The target is a putative Fe-Mo cluster-binding protein of the NifX family from Desulfallaceae, possibly a single domain of it.

Target sequence: MKIALPHEYGYINQHFGRSKEFIIVELDEGQIANKRIVSAEQLQHNHEGLAGLLKGEQVDTVIVGGIGARALEPLKANGMQVVTGVSGKIDEVVIKFARGQLPTGSEACCSHHHGEHGHGCSH

The binding site spans strand residues His7, Glu21, Ile23, Lys35, Arg36, Ile37 and Ser39, loop residues Glu8, Tyr9, Gly10, Lys20 and Glu41, and the helical Asp91.

Starting minibinder sequence: SNHVSEREYFENLEMLERLARILKRNGRREVRERGMSPEVADSMIREIYRIMYNNLDRPSAGRRLRRLLRAAREGASLEEVLRLAEQ

The predicted pose of the binder on its target:
Amino acid sequence: MKIALPHEYGYINQHFGRSKEFIIVELDEGQIANKRIVSAEQLQHNHEGLAGLLKGEQVDTVIVGGIGARALEPLKANGMQVVTGVSGKIDEVVIKFARGQLPTGSEACCSHHHGEHGHGCSH
Amino acid sequence: SNHVSEREYFENLEMLERLARILKRNGRREVRERGMSPEVADSMIREIYRIMYNNLDRPSAGRRLRRLLRAAREGASLEEVLRLAEQ
């Protein structure tokens, strides 16, 4: 399976739509088979273009910090799963995900800490 | 598959992070002193980072990173460091 993370000098970039690059990680039976950075510099603010880039890399899951609904929709429309609310060093996050130790089932950032739980995320 | 050890991989990553810090400092100098666009400086530094990141597991990575670090510390331009990274 392949996962993608927006990257900024070793850390997850907290702004998916503004990220200038992504790390693409191929996992084979829970082991890292390959890691590489791909450029997204010509795609900032182009949510369909970003989703197209990741689809073309055959990404199955995108791991992000924050993501707005307009960026999230094209990813899901292209069949990708999205894990939100993640921060920290890329290599630590990838290891946790590969071991099944990263929280999953987050649908959108909107479920974060509000009791009533807004449904309009503006990330 | 011809990989470096896990220990060597993280040593290479540490060198790359160190290189990135030096290149950012040098880039600010090129912007200030040579009128280089901040966007161009950032783009060159990101390209150097990407080239080396994509090769951190290769046996030659440590040698290449030490060469880039030396050049950067000796004041080589971002263009010169990028050219070395592309070799």

All structures and effects here come from a prediction model, and real binding may differ. Each step makes two substitutions in the binder and is compared with the working design, the best so far.

## Step 1: Glu17Arg and Arg46Ala

In the binder's first helix, Glu17 has no steady target contact. Arg46, in the second, forms salt bridges with target Glu8 and Glu21 and rests against target Tyr9 and Lys20.

Predicted affinity decreases sharply, and the model finds no reliable pose. Alanine cannot supply those salt bridges, a likely cause, although Arg17 may contribute.

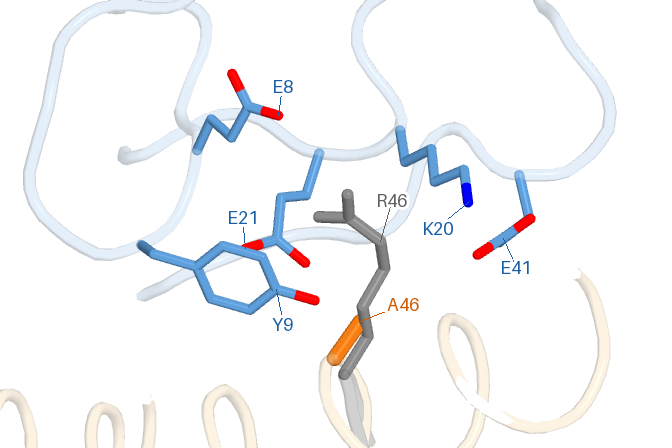
Arg46Ala near target Glu8, Tyr9, Lys20 and Glu21, with the old side chain gray, the new one orange and target residues blue. Throughout, dashed lines are the polar contacts of just the one model drawn; some don't hold up in repeat predictions, and the text doesn't count them.

## Step 2: Phe10Tyr and Asp42Glu

Phe10, in the first helix, lies against target Asp91. Asp42, in the second, pairs with target Lys20.

The modelled interaction is essentially unchanged, so the starting design stays. Tyr10 keeps the contact, while Glu42 gives up the salt bridge and only grazes target Tyr9. That bridge may be dispensable.

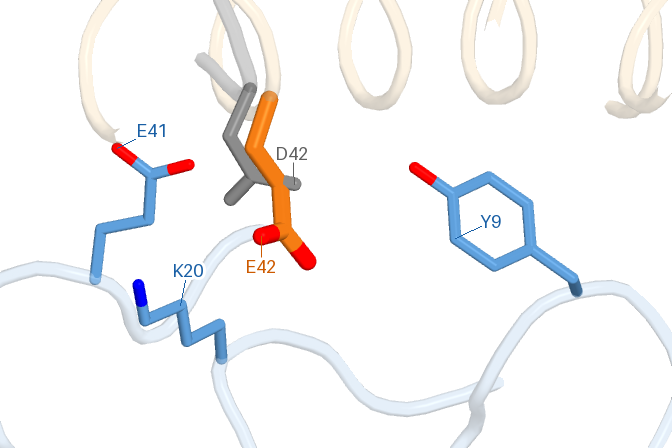
Asp42Glu beside target Tyr9, Lys20 and Glu41.

## Step 3: Phe10Arg and Tyr53Trp

Phe10 touches target Asp91, and Tyr53, in the second helix, covers target Ile23 and Ile37.

This variant is a poorer predicted binder. Arg10 makes no steady contact, despite the nearby acid. Trp53 keeps both isoleucines and also reaches target Lys35 and Arg36, so broader contact does not guarantee improvement.

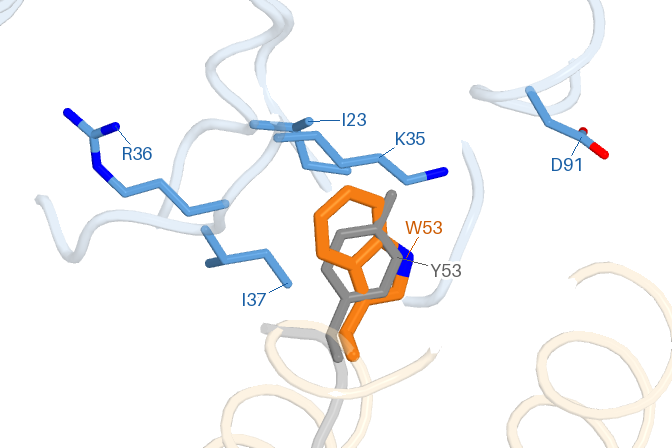
Tyr53Trp among target Ile23, Lys35, Arg36 and Ile37.

## Step 4: Arg46Trp and Arg50Glu

Arg46 bridges to target Glu8 and Glu21. One helical turn along, Arg50 leans on target Ile37.

The calculation strongly disfavors the pair and yields no dependable complex. Replacing both arginines and adding an acid probably suits the target's glutamates poorly.

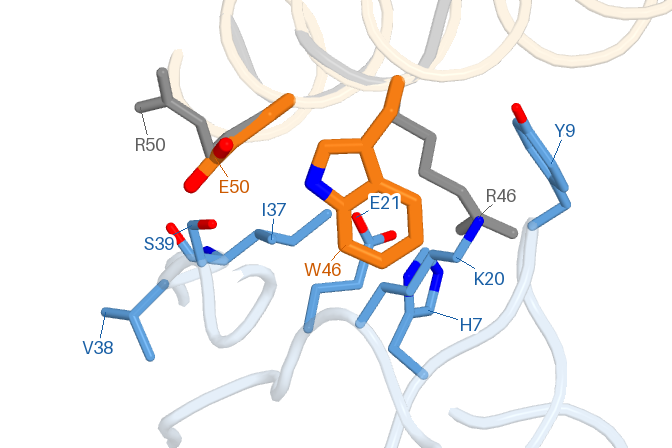
Arg46Trp and Arg50Glu overlaid on the earlier pose, near target Tyr9, Lys20, Glu21 and Ile37.

## Step 5: Tyr53Val and Asn54Asp

Tyr53 covers target Ile23 and Ile37. Its neighbor Asn54 touches target Arg36 and hydrogen bonds to the backbone of target Ile37.

The modelled interaction gets much weaker, with no trustworthy pose. Valine may be too short to cover the isoleucines, and aspartate lacks asparagine's hydrogen-donating amide.

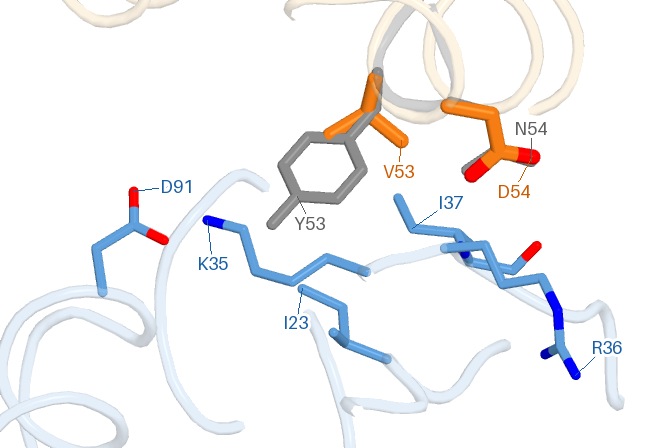
Tyr53Val and Asn54Asp overlaid on the earlier pose, near target Ile23, Arg36 and Ile37.

## Step 6: Tyr9Trp and Ser60Asp

The binder's Tyr9, in the first helix, lies along target Lys35 and hydrogen bonds to it. Ser60 sits in a loop without steady target contact.

Predicted affinity increases greatly, and this becomes the working design. Trp9 stays against Lys35 without the hydrogen bond, and Asp60 gains no contact. The larger ring may cover lysine's hydrocarbon stem better, though an indirect effect of Asp60 is also possible.

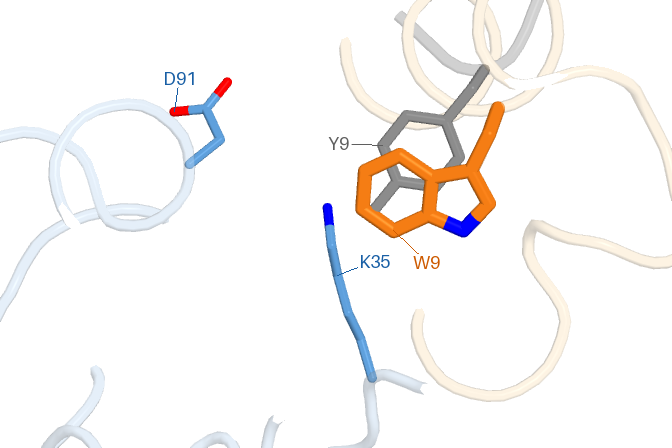
Tyr9Trp beside target Lys35 and Asp91.

## Step 7: Phe10Gln and Ile45Val

Phe10 meets target Asp91, while Ile45, in the second helix, touches target Tyr9.

The result is a better predicted binder, and both substitutions are carried forward. Gln10 only brushes Asp91, Val45 retains its contact, and binder Ala20 now reaches target Tyr9 too. The smaller valine may let that ring settle between the helices.

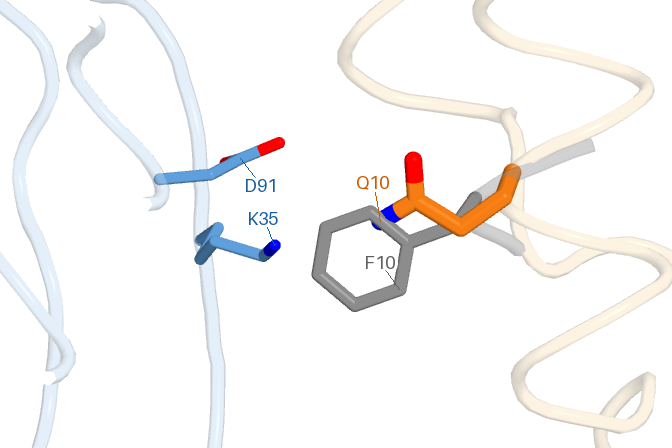
Phe10Gln near target Lys35 and Asp91.

## Step 8: Ala20Pro and Arg50Met

Ala20, in the first helix, touches target Tyr9. Arg50 now rests on target Ile37 and Ser39.

These changes are predicted to diminish binding. Pro20 keeps its contact, but Met50 holds only Ile37. Binder Arg46 trades target Glu21 for Glu41, and binder Asp42 loses its bridge to target Lys20. Proline may strain the helix, or losing arginine's charge may unsettle the salt bridges.

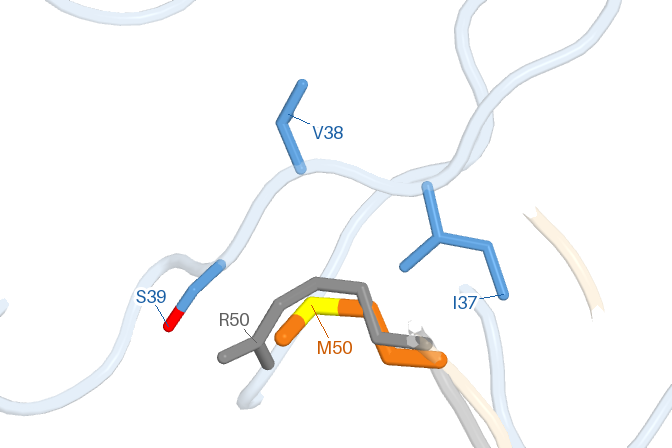
Arg50Met beside target Ile37, Val38 and Ser39.

## Step 9: Lys24Thr and Tyr49Glu

Lys24, in the first helix, flanks target Tyr9. Tyr49, in the second, nestles against target His7, Tyr9 and Ile37.

Predicted affinity decreases steeply, and the binder's placement becomes uncertain. A charged glutamate is probably a poor substitute for this central ring, and threonine may not reach as far as lysine.

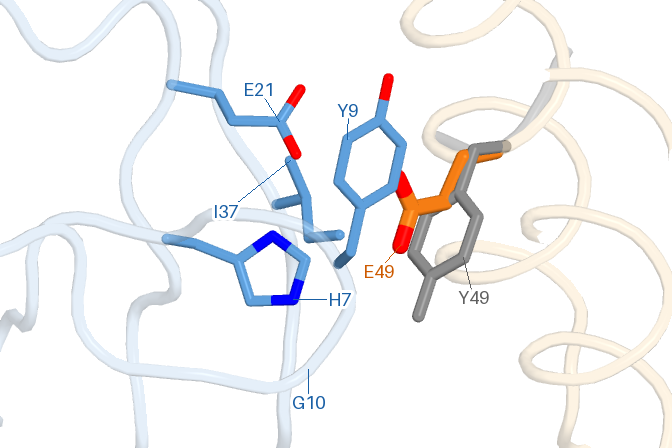
Tyr49Glu among target His7, Tyr9, Glu21 and Ile37.

## Step 10: Trp9Glu and Arg46Glu

Trp9 lies on target Lys35. Arg46 pairs with target Glu21 and touches target Tyr9 and Lys20.

The variant is a far poorer predicted binder, with no convincing pose. Although both positions face lysines, Glu9 sacrifices the ring and Glu46 would plausibly repel target Glu21.

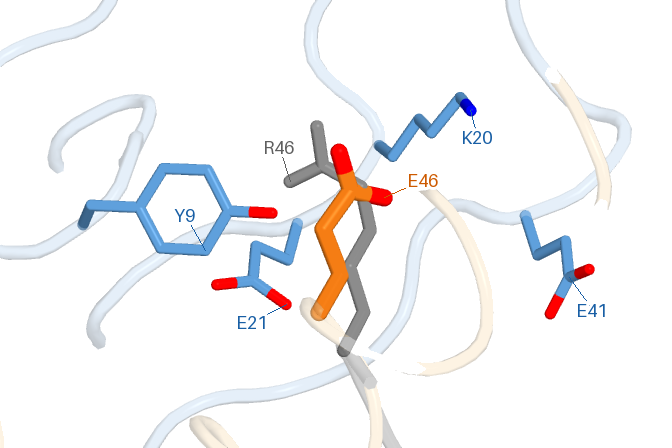
Arg46Glu near target Tyr9, Lys20, Glu21 and Glu41.

## Step 11: Val45Met and Arg50Ser

Val45 touches target Tyr9, and Arg50 spans target Ile37 and Ser39.

The modelled interaction gets far weaker, despite some new contacts, including a hydrogen bond from binder Asp42 to target Tyr9. Ser50 reaches only Ile37. Met45 still meets target Tyr9, but binder Ala20 no longer does, suggesting that the longer side chain displaces the ring.

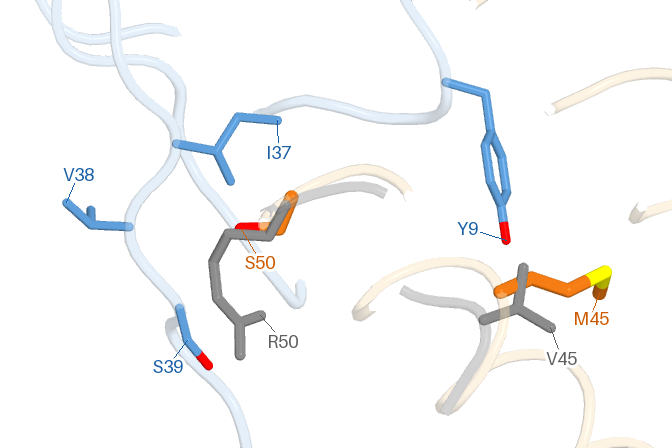
Arg50Ser and Val45Met near target Tyr9, Ile37 and Ser39.

## Step 12: Glu6Leu and Arg18Glu

Glu6 and Arg18 belong to the first helix, and neither steadily touches the target.

The calculation disfavors this pair. The new residues make no steady contact either, so the interface offers no explanation.

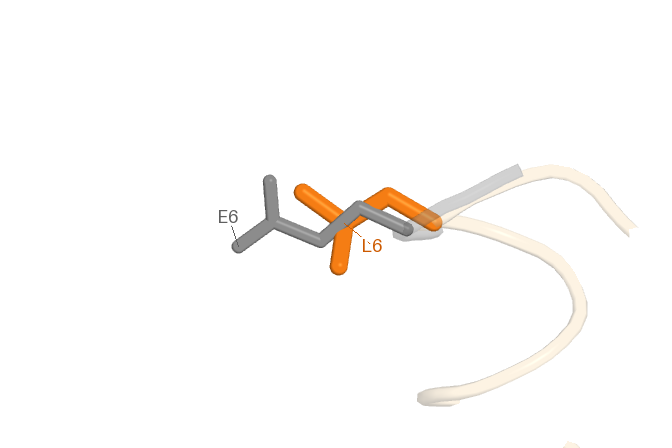
Glu6Leu, with no target residue close enough to show.

## Step 13: Leu13Phe and Arg50Phe

Leu13, in the first helix, grazes target Asp91. Arg50 lies over target Ile37 and Ser39.

Predicted affinity decreases substantially, and no reliable arrangement emerges. Rigid rings may fit poorly here, and position 50 again loses its positive charge.

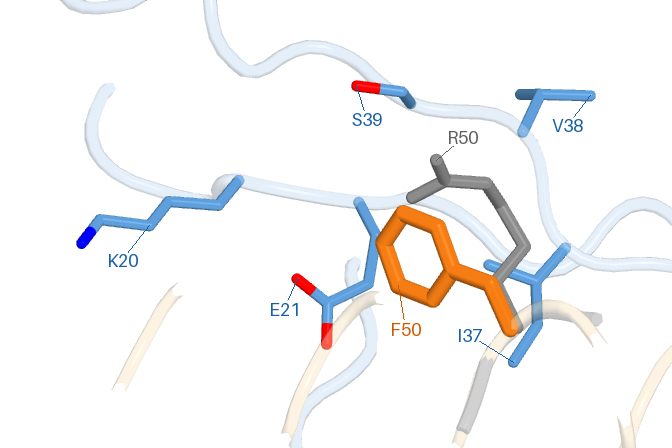
Arg50Phe near target Glu21, Ile37 and Ser39.

## Step 14: Ala20Val and Tyr49Phe

Ala20 touches target Tyr9, and Tyr49 contacts target His7, Tyr9 and Ile37.

Together they are predicted to diminish binding greatly. Both new residues keep their partners, but binder Arg46 loses target Glu21, and binder Tyr53 loses contacts it had acquired with target Lys35 and Arg36. Added bulk or the missing hydroxyl may shift the binder.

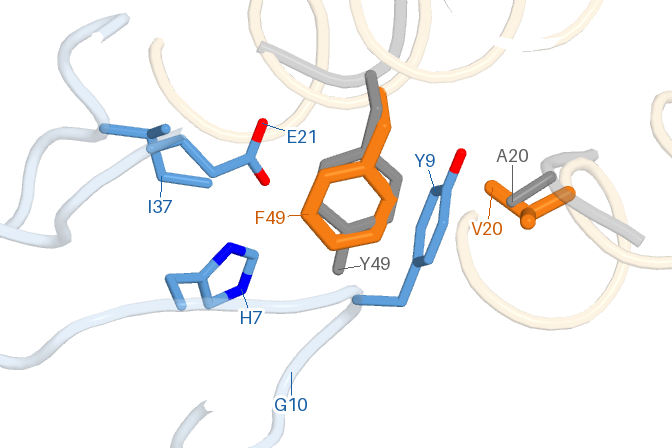
Tyr49Phe and Ala20Val around target His7, Tyr9 and Ile37.

## Step 15: Leu13Met and Asn54Ile

Leu13 lightly touches target Asp91. Asn54 meets target Arg36 and bonds to the backbone of target Ile37.

This is a much poorer predicted binder, without a credible pose. Isoleucine's side chain cannot hydrogen bond, which, alongside step 5, suggests that the amide matters.

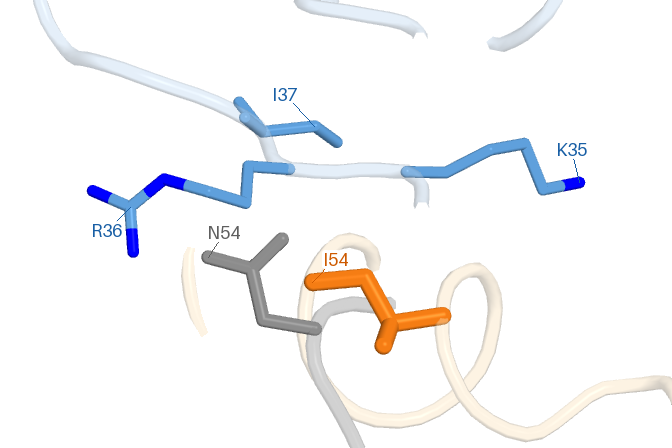
Asn54Ile beside target Lys35, Arg36 and Ile37.

## Step 16: Glu47Arg and Asp57Gln

Glu47, in the second helix, and Asp57, in a loop, have no steady target contacts.

The pair is predicted to boost binding and joins the working design. Neither new residue engages the target, but binder Ser43 gains a hydrogen bond to target Glu41. Removing negative charge may ease the approach to the target's glutamates.

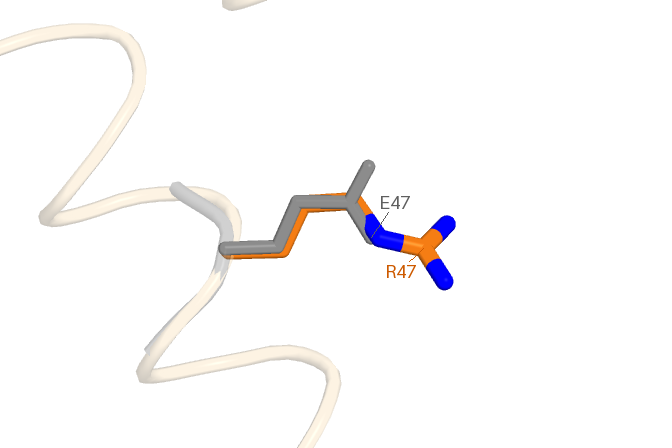
Glu47Arg, with no target residue near enough to draw.

## Step 17: Glu17Ser and Tyr49Phe

Glu17 now skims target Tyr9 and Gly10. Tyr49 still sits against target His7, Tyr9 and Ile37.

The modelled interaction gets weaker, so the working design stands. Ser17 loses its light contacts, while Phe49 keeps its neighbors. A second decline with Phe49 suggests that the hydroxyl helps, though the contacts do not show how.

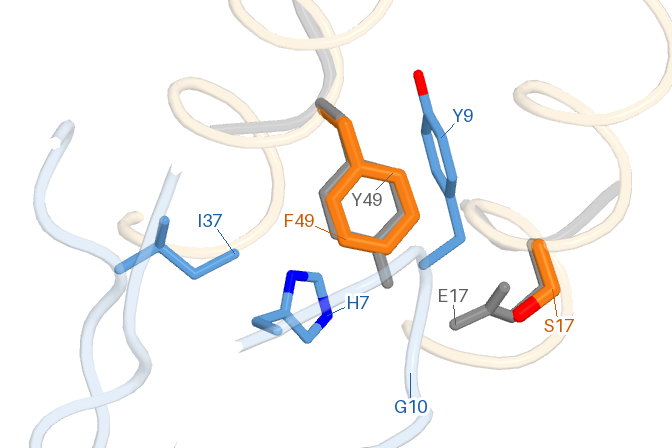
Tyr49Phe and Glu17Ser near target His7, Tyr9, Gly10 and Ile37.

## What the target wants

The best design comes from step 16 and carries Tyr9Trp, Phe10Gln, Ile45Val, Glu47Arg, Asp57Gln and Ser60Asp. It is a far better predicted binder than the start, with a confidently modelled interface.

Final sequence: SNHVSEREWQENLEMLERLARILKRNGRREVRERGMSPEVADSMVRRIYRIMYNNLQRPDAGRRLRRLLRAAREGASLEEVLRLAEQ

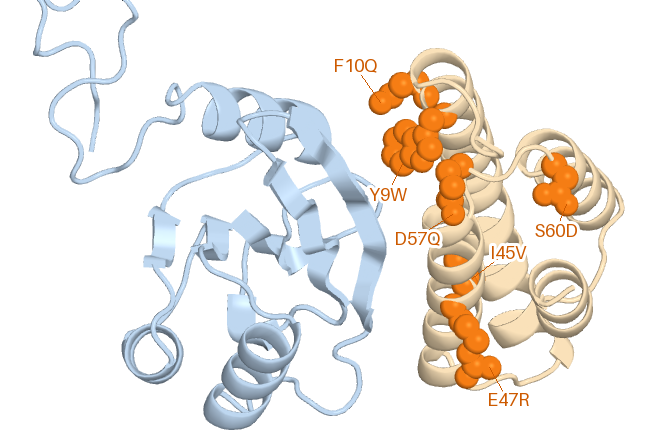
The final complex, with the target pale blue, the binder pale orange and side chains that differ from the start as orange spheres.

Because substitutions came in pairs, individual roles remain inferences. The predictions favor an interface carried by the binder's second helix: Arg46 pairing with target Glu8 and Glu21, Tyr49 against target His7, Tyr9 and Ile37, and the long, positive Arg50 over target Ile37. Binder Tyr53 covers the target's isoleucines, and Asn54 offers an amide to the target backbone.

Around this core, they favor a large ring at binder position 9 against target Lys35, compact residues at binder positions 20 and 45 around target Tyr9, and fewer acids at binder positions 47 and 57. Binder positions 10 and 42 appear more tolerant. The calculations argue against acids in the core, replacing either core arginine, removing Tyr49's hydroxyl and crowding target Tyr9.